Side-chain replacements in an antibody Fv against a Rhizobium DUF6894 protein

The target is a DUF6894 domain-containing protein from Rhizobium: MSTVARYVFNLITPSGGVNDFAKAYYPSLDDARAEALLVAQELMSRAANQGRDVSSYYIEICNEERRTLSVVTFKQACD

The starting antibody Fv is: VH: EVTLKESGPALVKPTQTLTLTCTFSGFSLATTHVPAGWIRQPPGKALEWLANIWHDDSKVYNPSLKNRLTISKDTSKNQVVLTMTNMDPVDTATYYCARLRQSTFAVWGQGTMVTVSS VL: DIQMTQSPSSLSASVGDRVTITCLASEDIENSLAWYQQKPGKAPKLLIYAASTLASGVPSRFSGSGSGTDYTLTISSLQPEDFATYYCQQYVGLTFTFGGGTKVEIK

The two are predicted to dock like this:
């Protein structure tokens, strides 16, 4: 039986968060974290092209009840 | 850069089983946790989603076609495979594989045209 | 099964026009909505996800809006390269549905 569950990504910034930034189904928290790392890498690349430093941002990974399951920092996505 | 390429027969007879292969380049299915899917498009008609497969081999199928579809992967060949049984002329379409990002199809193959006729 | 109804099915427009395409879902899809552009003979290209977030490399003349069941794709000033067919897709659950498409043609 599939164990795919819905995860909610929130983008958190120093000035305030962006709730419900992305919602998607993944078979595990590890899979959700892998996607969050890719998202962070893409957002950092976009910000760098605009001359902005977003290294203090992070993605909060939540379940459907909005309980925080994990955090992926943009620093982790740097390498 | 990630690219995908579909391969399979251009012509299939009614009742036969179609097998399509999607080959990934630029990343490894064995180590990358990004899911893949298949979509088809009859000539001149809308897109129709067929199936998704996740890294852990979890699968979801279009409910209207679930009895005819099997999706699988062969990580040693870096491939995702779609099998569709009991082909009919109405199944004539271009078949695409795609890489999912956040439940959307972010990177598509070029598509392969499959004609079902006697 | 969530039905996606796109309107119009086709439209004719001139370069520079503002173009609006609507997608209606049969139930609340919680902004889990993507838009794709497809040119003849080509694979679709993702334009927008999460109802309003532009995919990488997509020109700012494209925008998405809406919530609940009603969603809109807008092209603020139509360019020659924007003549294509546009599809919405819902992904609120595990199974996906596409809209019927909107063909944008040169007037």
């Amino acid at each position: 039986m599939s164990t795919v569950a819905r995860y909610v990504f929130n983008l958190i910034t120093p000035s305030g968060g962006v709730n419900d930034f992305a919602k998607a189904y993944y078979p595990s928290l590890d899979d959700a974290r892998a996607e969050a790392l890719l998202v962070a890498q893409e957002l950092m690349s976009r910000a760098a092209n605009q001359g902005r430093d977003v290294s203090s941002y992070y993605i909060e990974i939540c379940n459907e009840e909005r309980r925080t399951l994990s955090v992926v920092t943009f620093k982790q996505a740097c390498d | 850069e990630v690219t995908l390429k579909e391969s399979g027969p251009a012509l299939v007879k009614p009742t036969q089983t179609l097998t399509l292969t999607c080959t990934f380049s630029g990343f490894s299915l064995a180590t990358t946790h990004v899911p893949a899917g298949w979509i088809r498009q009859p000539p001149g008609k809308a897109l129709e989603w067929l199936a998704n497969i996740w890294h852990d081999d979890s699968k979801v199928y279009n409910p209207s076609l679930k009895n005819r579809l099997t999706i699988s992967k062969d990580t040693s060949k870096n491939q995702v495979v779609l099998t569709m049984t009991n082909m009919d002329p109405v199944d004539t379409a271009t078949y695409y594989c795609a890489r999912l990002r956040q439940s959307t199809f972010a990177v598509w193959g070029q598509g392969t045209m499959v004609t079902v006729s006697s | 099964d969530i039905q996606m109804t796109q309107s119009p099915s086709s439209l004719s427009a001139s370069v520079g026009d503002r173009v609006t395409i609507t997608c209606l879902a049969s139930e609340d899809i919680e902004n889990s909505l993507a838009w794709y552009q497809q040119k003849p003979g080509k694979a679709p290209k993702l334009l927008i996800y999460a109802a309003s977030t532009l995919a990488s490399g997509v020109p700012s003349r494209f925008s998405g809006s809406g919530s609940g069941t009603d969603y809109t794709l807008t092209i603020s000033s139509l360019q020659p390269e924007d003549f294509a067919t546009y599809y919405c897709q819902q992904y609120v659950g595990l199974t996906f549905t596409f809209g019927g498409g909107t063909k944008v043609e040169i007037k």

The site spans target strands carrying R6, F9 and F21 to Y26, loop residues T3, V4 and P27, and a largely acidic helical surface from D30 to R46. Numbering is sequential along each chain, and residues without a heavy-chain or light-chain label belong to the target. All structures and shifts in binding are computed predictions, untested by experiment. Each design is compared with the parent sequence, the best one so far.

The first design makes the replacement heavy-chain S103Y in CDR-H3, where serine grazes A24 and Y25. It ranks far worse. No reliable pose emerges, so we can only suspect that the ring lacks room against the strand.

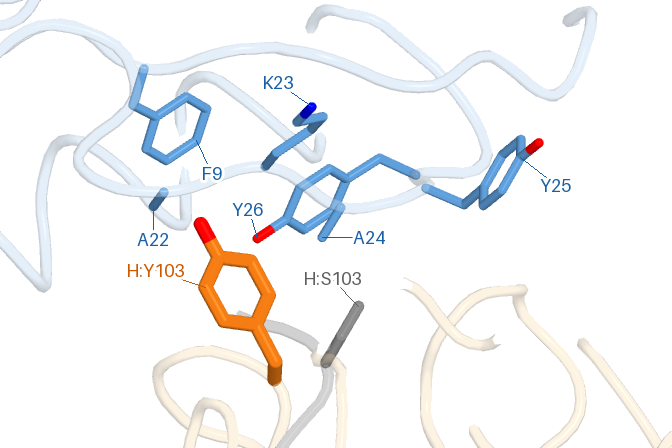
Heavy-chain S103Y near target F9 and A22 to Y26, with the old side chain gray, the new one orange and target residues blue. Throughout, dashed lines are the polar contacts of just the one model drawn; a bond that most other predictions lack is treated as absent in the text.

Next door, heavy-chain Q102L replaces a glutamine resting against E35 and V39. This design ranks better and becomes the parent sequence. Leucine keeps those contacts, reaches F9 and A22, and hydrogen-bonds to Y26 through its backbone, while light-chain Y49 now meets F21. A nonpolar side chain probably suits this mostly hydrophobic patch between strands and helix.

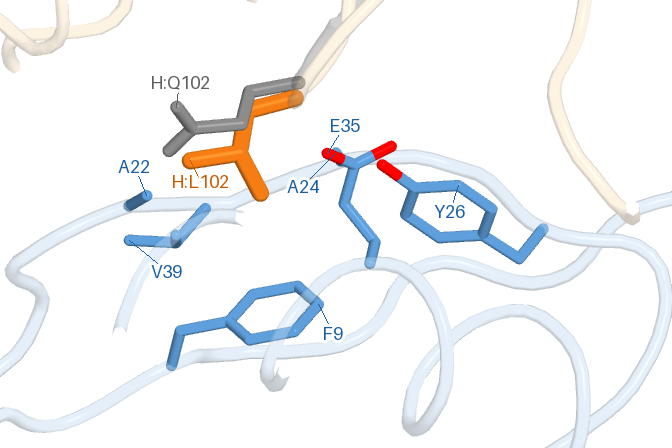
Heavy-chain Q102L among target F9, A22, Y26, E35 and V39.

Light-chain S32D and Y91L come together. The CDR-L1 serine lightly contacts R6 and K23, and the CDR-L3 tyrosine brushes K23. The pair is superior by the score and is carried forward. Aspartate forms a salt bridge with R6 and lies against K23, leucine skims Y25, and heavy-chain S103 gains a hydrogen bond to the Y25 backbone, although some contacts elsewhere lapse. Charge pairing plausibly helps, but this design cannot separate the replacements.

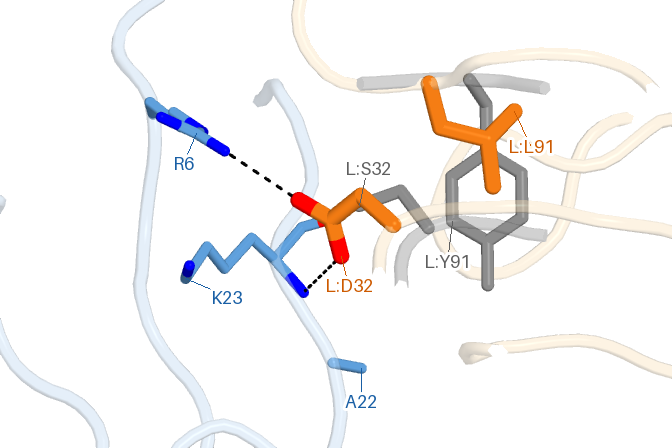
Light-chain S32D and Y91L with target R6, A22 and K23.

Heavy-chain W54I changes a CDR-H2 tryptophan that covers V4, Y25, Y26 and P27 and hydrogen-bonds to the Y25 backbone. The design ranks far worse and cannot be placed on the target with confidence. Isoleucine has neither the broad ring nor its NH donor, and both losses may matter.

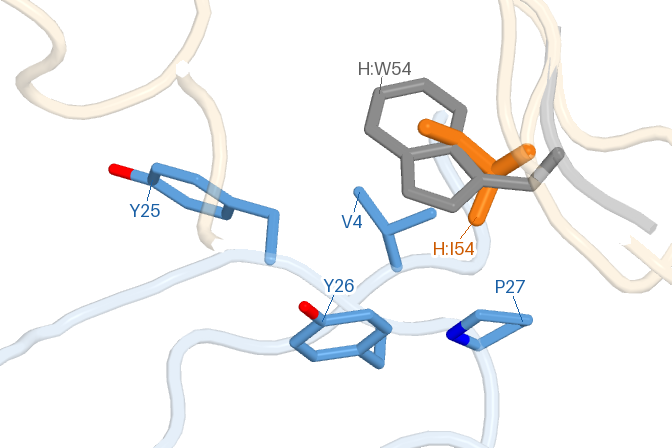
Heavy-chain W54I laid onto the parent pose, with target V4, Y25, Y26 and P27.

In the same loop, heavy-chain D56N turns an aspartate lying against P27 into its amide. The result is inferior by the score. Asparagine still meets P27, while heavy-chain R101 loses its packing against E35. The local contacts do not explain the decline.

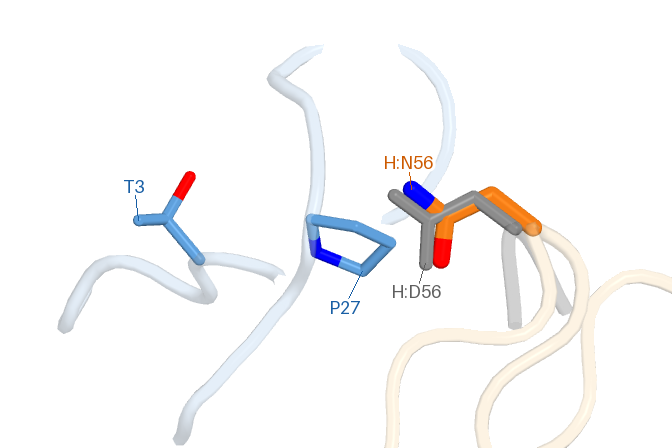
Heavy-chain D56N beside target T3 and P27.

Heavy-chain D56T puts threonine at that same P27 contact. It ranks about level, and the parent sequence stays. The pose shifts: threonine sits against D30 and D31 and hydrogen-bonds to D31, while heavy-chain H33 loses D31 and heavy-chain W54 loses V4. Gains and losses may cancel, and a negative charge does not seem essential here.

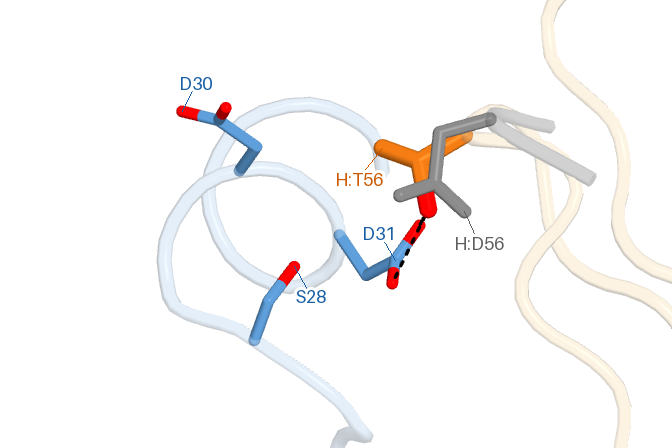
Heavy-chain D56T with target S28, D30 and D31, the old binder laid onto the new pose.

Light-chain L54K alters a CDR-L2 leucine whose backbone hydrogen-bonds to R46. It ranks worse. Lysine holds no lasting contact with the target, perhaps because its positive charge is unwelcome near arginine, or because leucine helps position the loop's backbone.

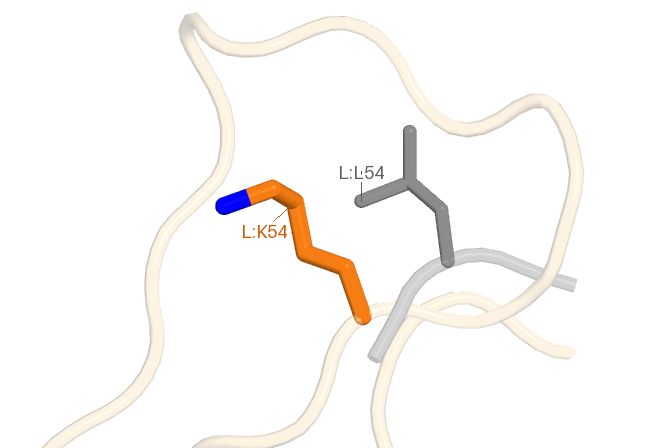
Light-chain L54K, with no target residue near enough to draw.

Light-chain A55Y enlarges the neighboring alanine, which only just reaches R46. The ranking is essentially unchanged, and alanine is retained. Tyrosine makes the same marginal contact, suggesting that its ring finds little to engage.

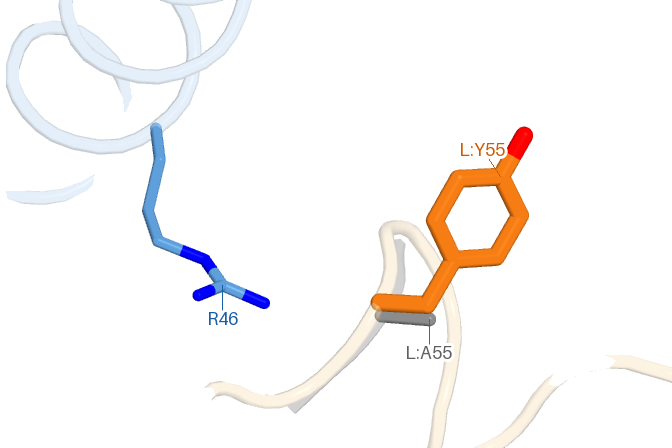
Light-chain A55Y beside target R46.

Heavy-chain S58M lengthens a CDR-H2 serine in faint contact with T3, V4 and P27. This design is far inferior by the score. Methionine lies along S2, T3 and V4, and heavy-chain R101 picks up V39. These contacts leave the drop unexplained, and show that added packing need not improve predicted binding.

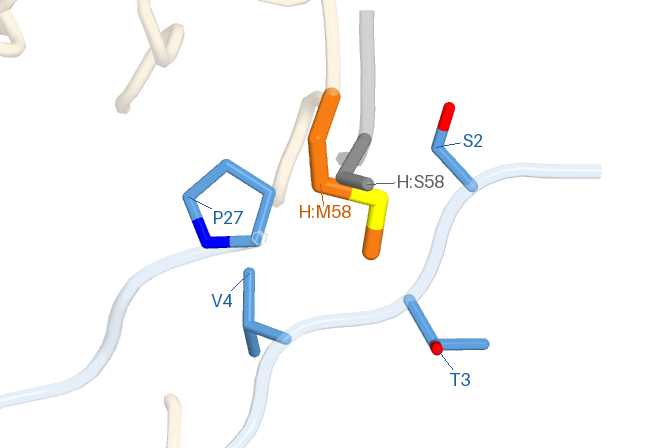
Heavy-chain S58M with target S2, T3, V4 and P27.

Light-chain D32N neutralizes the aspartate that pairs with R6 and leans on K23. It ranks worse. Asparagine keeps the K23 contact but loses the salt bridge. Because the side chains are so alike in shape, the comparison points to charge as the useful property here.

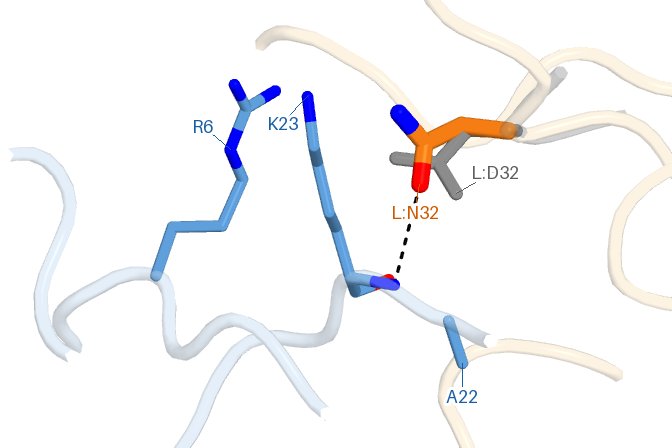
Light-chain D32N with target R6, A22 and K23.

Light-chain S56W replaces a CDR-L2 serine at the fringe of E42 and R46. The design is inferior by the score. Tryptophan settles against E42, S45 and R46, and covering such polar residues may cost more in lost hydration than the packing repays.

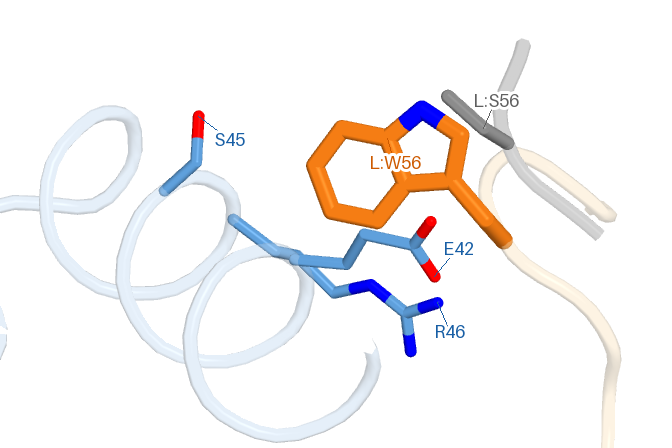
Light-chain S56W against target E42, S45 and R46.

Heavy-chain H55K and L102Y are made together. The histidine grazes D31, while the leucine contacts F9, A22, A24, E35 and V39 and bonds to Y26 through its backbone. The pair ranks far worse. Lysine finds no stable partner, and tyrosine adds F21 but loses the Y26 hydrogen bond. The larger ring may displace CDR-H3, though either replacement could be responsible.

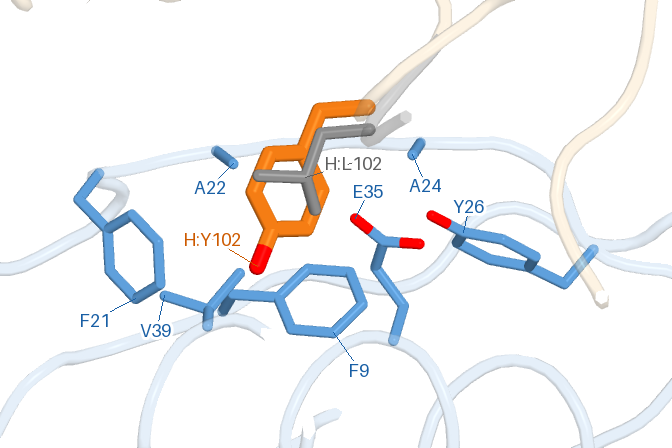
Heavy-chain L102Y among target F9, F21, A22, A24, Y26, E35 and V39.

Heavy-chain P35T exchanges a CDR-H1 proline that lightly touches Y26. It ranks better and joins the parent sequence. Threonine touches Y26 just as lightly, but nearby heavy-chain H33 now also rests on D30. The benefit may be indirect, with the loop settling differently once proline no longer constrains it.

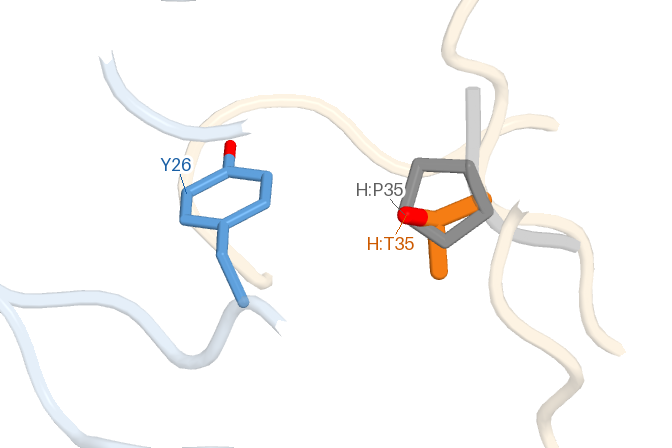
Heavy-chain P35T beside target Y26.

Light-chain G93S adds a side chain to a CDR-L3 glycine whose backbone hydrogen-bonds to Y25. The design is comparable by the score and is not adopted. That bond disappears, as do some light-chain contacts with K23, while light-chain F96 gains Y25 and heavy-chain S58 gains P27. The changes appear to offset one another.

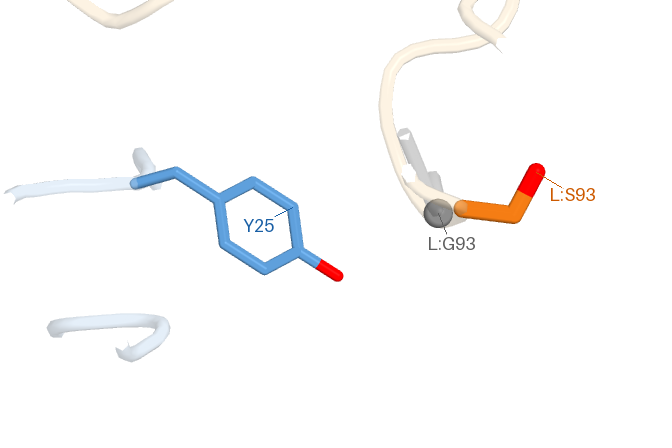
Light-chain G93S beside target Y25.

Heavy-chain D57T changes a CDR-H2 aspartate with no persistent target contact. It ranks about the same, so aspartate stays. Threonine also remains clear of the target, which probably explains the indifference.

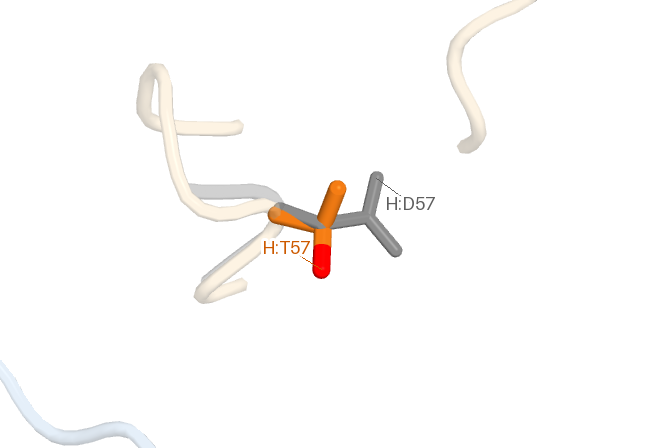
Heavy-chain D57T, with no target residue within drawing range.

Heavy-chain R101V replaces a CDR-H3 arginine that lies along E35 and L38 and forms salt bridges with E35 and E42. It ranks worse. Valine merely brushes Y26, E35 and V39, and presumably lacks both the reach and the charge that this acidic helix favors.

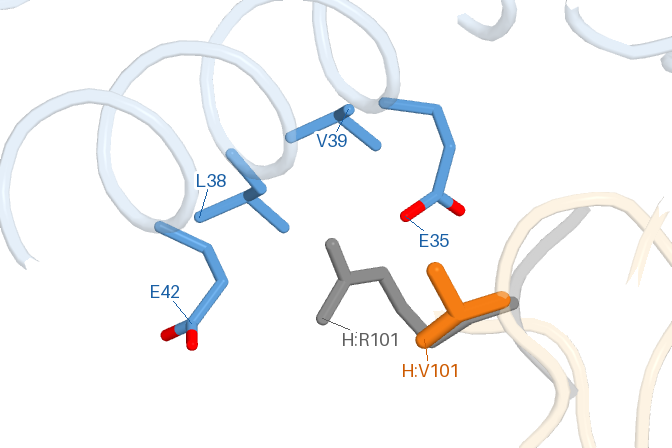
Heavy-chain R101V with target E35, L38, V39 and E42.

The best design overall carries heavy-chain P35T and Q102L with light-chain S32D and Y91L. It ranks far better than the start, and its interface is predicted with confidence.

Its sequence is: VH: EVTLKESGPALVKPTQTLTLTCTFSGFSLATTHVTAGWIRQPPGKALEWLANIWHDDSKVYNPSLKNRLTISKDTSKNQVVLTMTNMDPVDTATYYCARLRLSTFAVWGQGTMVTVSS VL: DIQMTQSPSSLSASVGDRVTITCLASEDIENDLAWYQQKPGKAPKLLIYAASTLASGVPSRFSGSGSGTDYTLTISSLQPEDFATYYCQQLVGLTFTFGGGTKVEIK

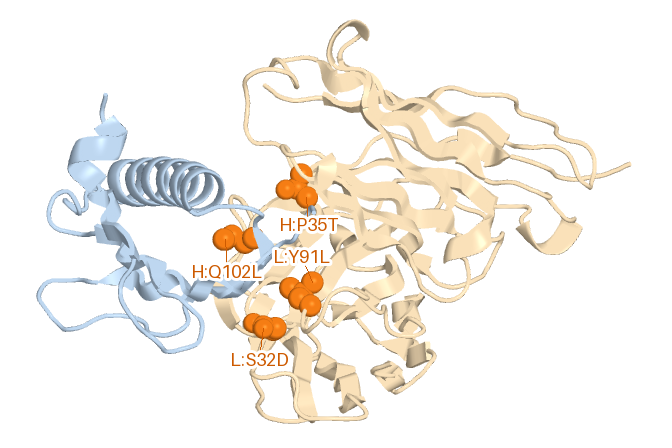
The whole final complex, with the target pale blue, the binder pale orange and side chains that differ from the start as orange spheres.

Against this target, the predictions favor hydrophobic packing flanked by matched charges. The packing comes from leucine at heavy-chain 102, between F9 and V39, and a broad, hydrogen-bonding tryptophan at heavy-chain 54, over V4 and Y25 to P27. Arginine at heavy-chain 101 answers the acidic E35 and E42, while light-chain E30 and D32 answer the basic patch of R6 and K23. Heavy-chain H33 and light-chain L94 also line the modelled interface, though, like light-chain E30, they are never varied.

Around these anchors, the predictions prefer a small serine at heavy-chain 103, threonine over proline at heavy-chain 35, and leucine over lysine at light-chain 54. They disfavor removing the salt bridges, asparagine at heavy-chain 56, and the bulkier side chains tried at heavy-chain 58 and 103, at light-chain 56 and possibly at heavy-chain 102.